The target was the cyanovirin-N homolog from Tuber borchii.

Target sequence: MSYADSSRNAVLTNGGRTLRAECRNADGNWVTSELDLDTCIGNPNGFLGWGMQNFSHSSEDIKLEEGGRKLTCRPKTVDGGFRERQGIDLNRIQNVNGRLVFQ

Starting binder sequence: MSRRELRRLGLRALRRIRRELRRRGWRALTARAYFRDGKLYIKVHMANENNGKEQENTVSVDASPRAREEIEMFYDFIVSQLRR

All the structures and outcomes here are computed predictions, and none was measured in an experiment.

## Mutant 1: L21I and K53F

Predicted affinity after L21I and K53F stood above that of the starting design, and both were kept. The binder's Lys53 had held a positive charge beside target Arg92. Phenylalanine still lay against target Arg92 and Gln103 without that repulsion, which probably outweighed losing a hydrogen bond to the Gln103 backbone and binder Arg84's contacts with target Gly51 and Met52. Position 21 made no lasting contact, though its contribution wasn't tested separately.

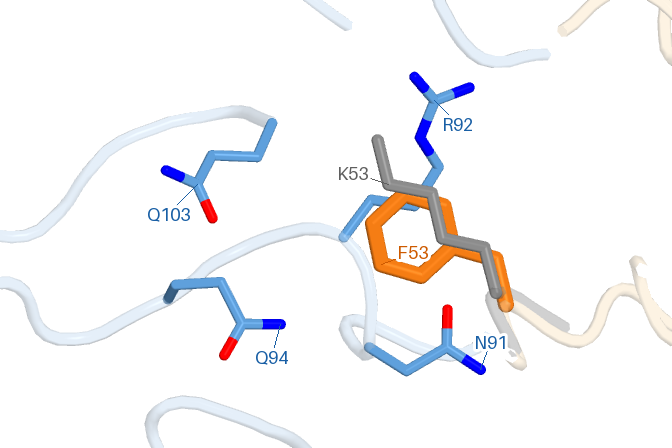
K53F, with the old side chain in gray, the new in orange, and target Asn91, Arg92, Gln94 and Gln103 in blue. In every panel, a dashed line is a polar contact in that particular model; the discussion ignores those that don't recur across predictions.

## Mutant 2: Y41S and M73L

With Y41S and M73L, the binder was expected to bind about as tightly as the best design so far, so neither was adopted. Serine lost binder Tyr41's hydrogen bond to target Glu84, suggesting that bond mattered little. Leucine, like methionine, only grazed target Asn45 and Phe47.

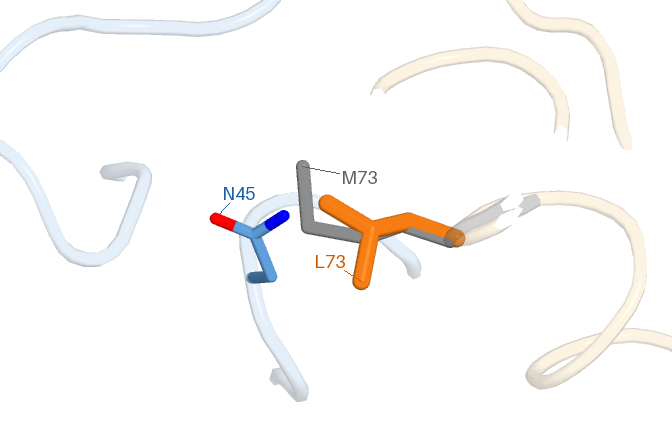
M73L beside target Asn45.

## Mutant 3: K39R and M73Q

As for K39R and M73Q, the binder ended up with better predicted binding, and both went forward. Its Gln73 amide hydrogen-bonded to target Asn45, plausibly suiting this polar spot, while its Arg39 made no stable contact. Elsewhere, binder Ser60 gained a backbone hydrogen bond to target Glu84, while binder Tyr41 lost its hydrogen bond and binder Glu70 its salt bridge.

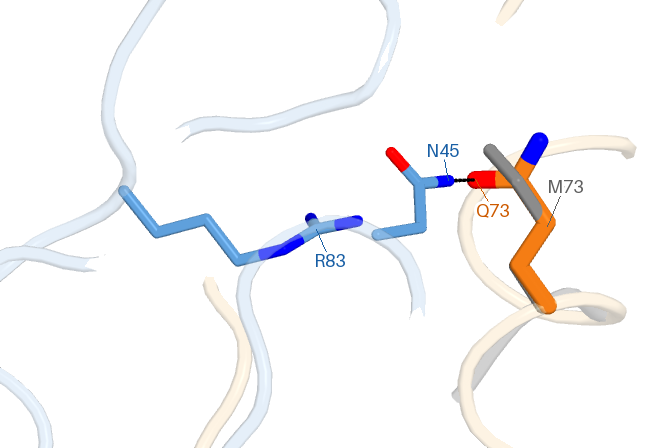
M73Q near target Asn45 and Arg83.

## Mutant 4: R27K and E54S

Modelled affinity after R27K and E54S fell below that of the best design so far. Binder Ser54 kept the backbone hydrogen bond to target Asn91 and added another, while position 27 stayed out of contact. But the binder's Phe53 came away from Asn91 and its Ser60 lost the backbone bond, perhaps costing more than was gained.

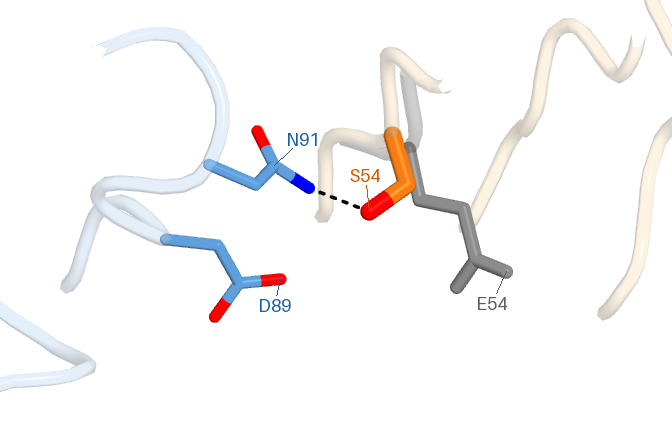
E54S near target Asp89 and Asn91.

## Mutant 5: F53E and Q73E

With F53E and Q73E, the binder was expected to bind far less tightly. That was despite two new salt bridges, from its Glu53 to target Arg92 and its Glu73 to target Arg83. The ring's packing against target Asn91 and Gln103 was gone, a possible cause, although this pair alone couldn't settle the blame.

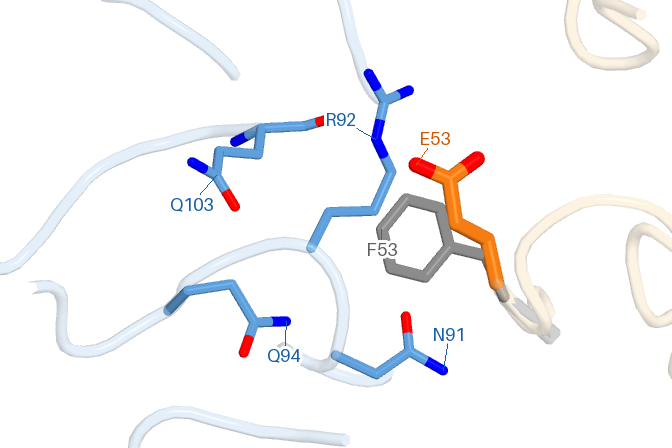
F53E among target Asn91, Arg92, Gln94 and Gln103.

## Mutant 6: T30I and F53E

As for T30I and F53E, predicted binding ended up far worse. Binder position 30 had no lasting contact either way, so suspicion fell on Glu53. Again it paired with target Arg92, but gave up packing, and binder Glu54 now sat near the similarly charged target Asp89. A salt bridge seemed a poor replacement for the ring.

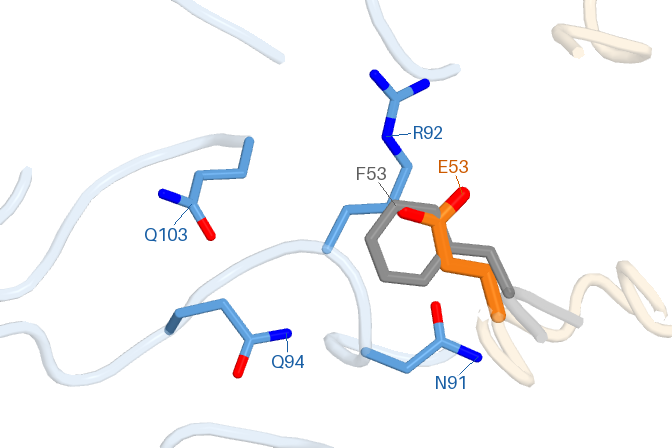
F53E beside target Arg92, with Asn91, Gln94 and Gln103.

## Mutant 7: S60Y and S80V

Computed affinity after S60Y and S80V stood roughly level with that of the best design so far, and neither was kept. The binder sat differently, trading its Ser60 hydrogen bonds to target Glu84 for tyrosine packing and hydrogen bonds at target Gln86 and Gly87, apparently an even exchange. Binder Val80 lost only a faint touch on target Met52.

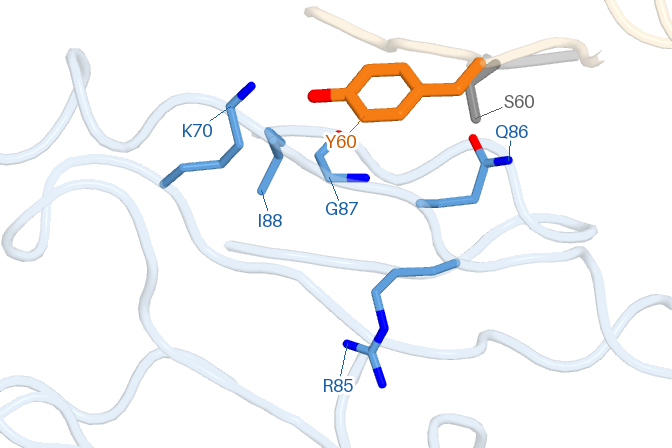
S60Y near target Arg85, Gln86 and Gly87, with the old binder overlaid on the new pose.

## Mutant 8: F53L and T58I

With F53L and T58I, the binder was expected to hold on much more weakly. Its Leu53 reached target Arg92 and Gln103 but not Asn91, and its Ile58 lost a backbone hydrogen bond to target Gln86. Contacts with target Phe47 and Asn45 went too, though others formed. Either the missing ring or a disturbed binder strand could have been responsible.

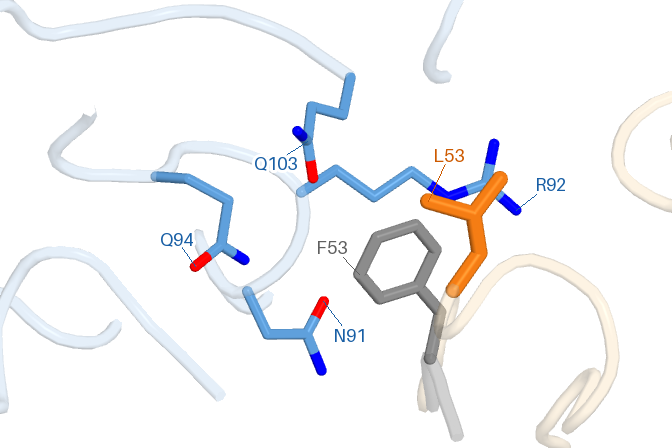
F53L among target Asn91, Arg92, Gln94 and Gln103.

## Mutant 9: F53Y and R66D

As for F53Y and R66D, the design ended up binding worse in the prediction. Binder Tyr53 stayed against target Asn91 and Arg92 but left Gln103, so even an added hydroxyl may have fitted less well. R66D removed a glancing contact with target Asp79, and a negative charge may have been unwelcome near that acid.

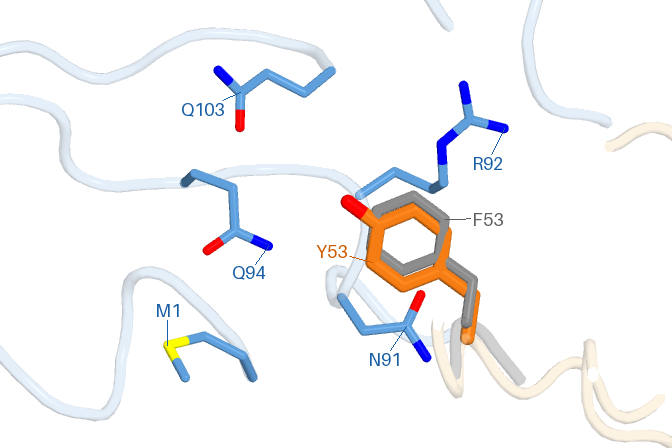
F53Y with target Met1, Asn91, Arg92, Gln94 and Gln103.

## Mutant 10: Q73E and R84L

Predicted affinity after Q73E and R84L stood far below that of the best design so far. Yet binder Glu73 kept the hydrogen bond to target Asn45 and bridged to target Arg83, while binder Leu84 settled against target Trp50 and Gly51. Binder Phe53 did slip off target Asn91, but the contacts didn't readily explain so large a drop.

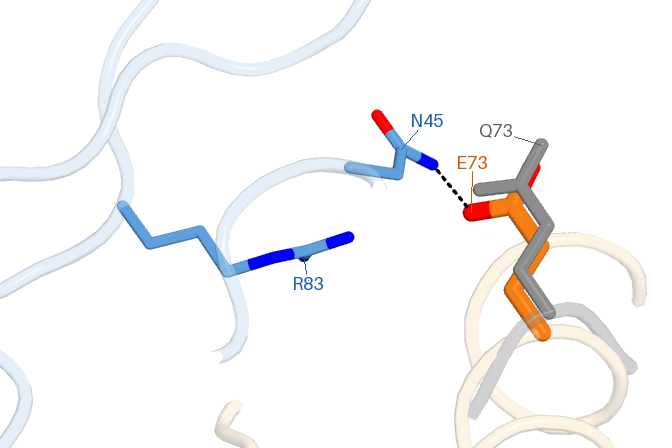
Q73E near target Asn45 and Arg83.

## Mutant 11: Q55M and F77H

With Q55M and F77H, the binder was expected to bind far less tightly. Phe77, on its second helix, had covered target Pro44, Phe47, Leu48 and Gly49. The smaller, more polar histidine rested only on Phe47 and hydrogen-bonded to the Leu48 backbone. Uncovering this greasy patch probably outweighed binder Met55's new packing against target Trp50 and Ile88.

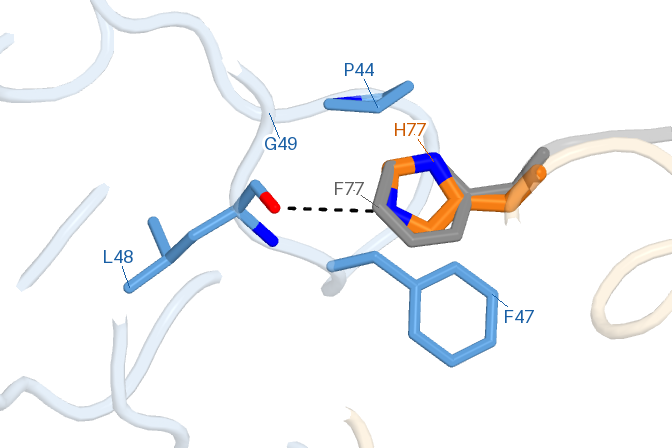
F77H against target Pro44, Phe47, Leu48 and Gly49.

## Mutant 12: Q55M and Q73E

As for Q55M and Q73E, predicted binding ended up better, and both were carried forward. Met55, on the binder's third strand, lay against target Trp50, which glutamine had only brushed. Binder Glu73 exchanged the hydrogen bond to target Asn45 for a salt bridge with target Arg83. Notice that both substitutions had appeared in losing mutants, which suggested their earlier partners, F53E, R84L and F77H, had done the damage.

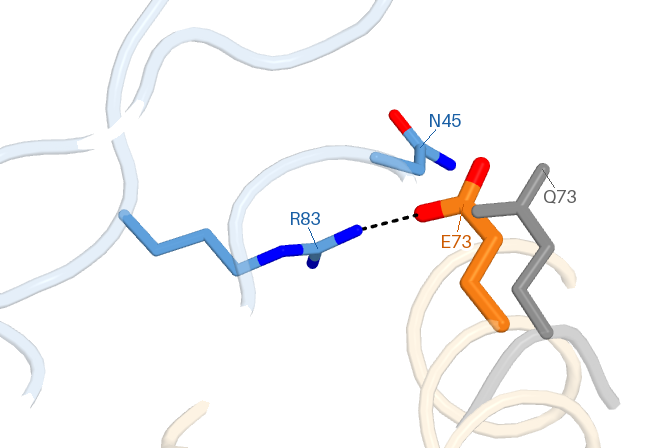
Q73E alongside target Asn45 and Arg83.

## Mutant 13: F53E and F77H

Modelled affinity after F53E and F77H lay far below that of the best design so far. Binder Glu53 lost target Asn91, binder His77 covered less of the patch around target Phe47, and binder Met55 left target Trp50. Once more, new salt bridges and hydrogen bonds apparently couldn't repay lost packing.

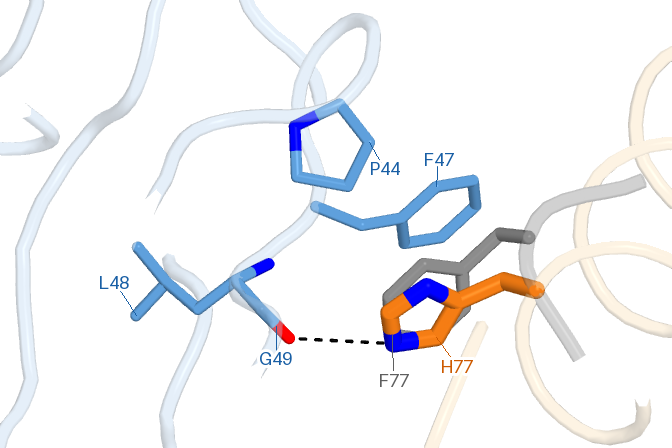
F77H beside target Pro44, Phe47, Leu48 and Gly49.

## Mutant 14: S60R and S80W

With S60R and S80W, much weaker binding was expected. Binder Arg60 kept the backbone bond to target Glu84 but lost serine's side-chain hydrogen bond, and no salt bridge replaced it. Binder Trp80 leaned on target Met52. The added bulk may have shifted the binder, since its Glu54 lost the backbone bond to target Asn91 and its Glu69 and Glu73 came near the negative target Asp79.

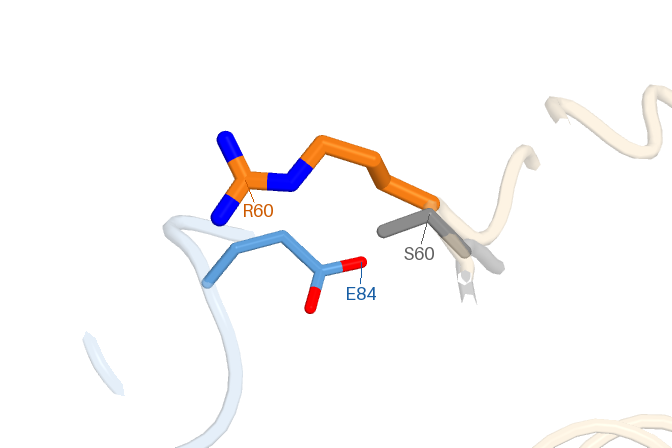
S60R beside target Glu84.

## Mutant 15: F53Q and F74Y

As for F53Q and F74Y, the binder ended up in a different pose, with worse predicted binding. Its Tyr74 still met target Phe47, but its Gln53 lost hold of target Asn91 and Arg92. That made the missing ring the likelier cause, without clearing the tyrosine.

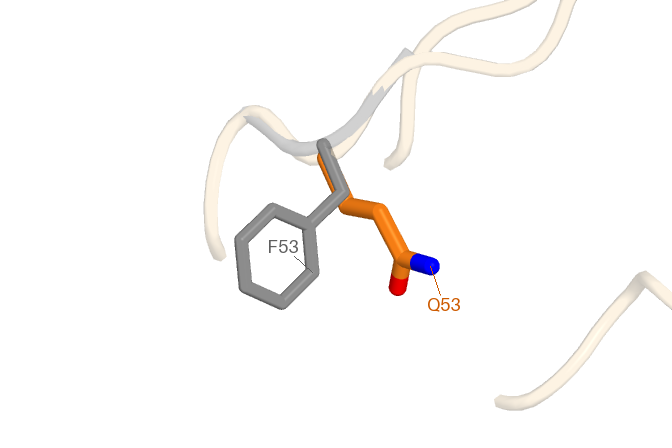
F53Q, with the old binder overlaid on the new pose and no target residue near enough to draw.

## Mutant 16: F74V and Q81N

Predicted affinity after F74V and Q81N stood far below that of the best design so far. Binder Phe74 had rested on target Phe47, while binder Gln81 had touched target Gly49 and hydrogen-bonded to the target's Trp50 backbone. Shorter side chains might have failed to reach, but this mutant couldn't be placed reliably, so its contacts remained unknown.

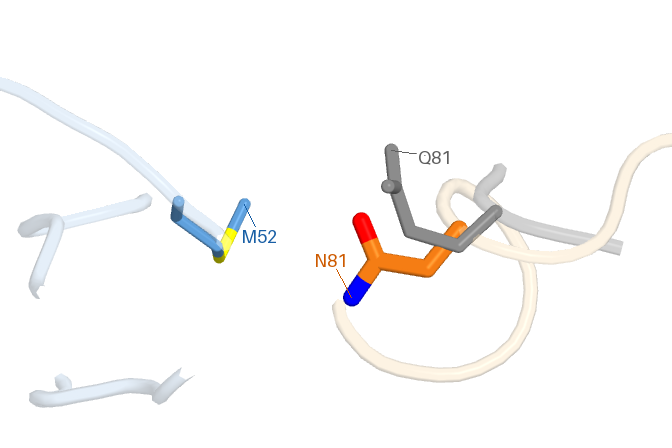
Q81N near target Met52, with the old binder overlaid on the new pose.

## The final design

The best design overall was mutant 12, carrying L21I, K39R, K53F, Q55M and M73E relative to the start. It was predicted to bind far better than the starting design, with a confidently modelled interface.

Final binder sequence: MSRRELRRLGLRALRRIRREIRRRGWRALTARAYFRDGRLYIKVHMANENNGFEMENTVSVDASPRAREEIEEFYDFIVSQLRR

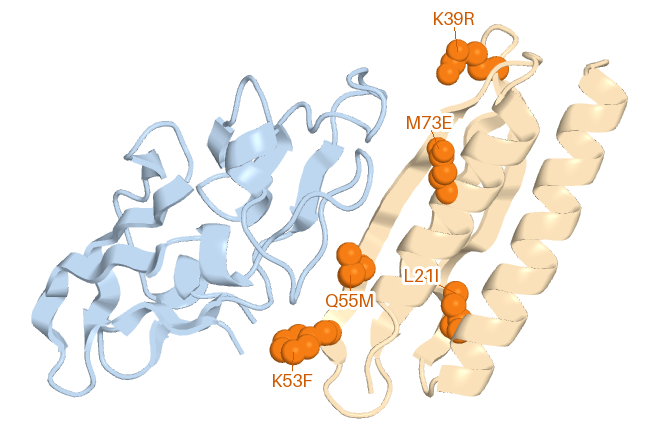
The final complex, with the target in pale blue, the binder in pale orange and side chains that differ from the start as orange spheres.

So what did this target want? On the binder's second helix, the predictions favored phenylalanines at 74 and 77 over the hydrophobic patch around target Phe47, and glutamine at 81 reaching the target's Trp50 backbone. At 73 they favored a polar partner for target Asn45 or Arg83, with glutamate doing best when binder Met55 accompanied it.

Along the binder's third strand, they favored phenylalanine at 53 against target Asn91 and Arg92, methionine at 55 on target Trp50, and a small serine at 60 bonding to target Glu84, although tyrosine was tolerated there in another pose. Binder Val59 on target Phe47 and binder Glu54's backbone bond to target Asn91 completed the interface.

Because substitutions came in pairs, these single-position preferences remained inferences. Still, the predictions argued against replacing the binder's Phe53, even with leucine or tyrosine, putting histidine at 77 or leucine at 84, shortening 74 and 81 together, or enlarging 60 and 80 to arginine and tryptophan. Most consistently, they disfavored giving up a well-packed aromatic ring to gain a salt bridge or hydrogen bond.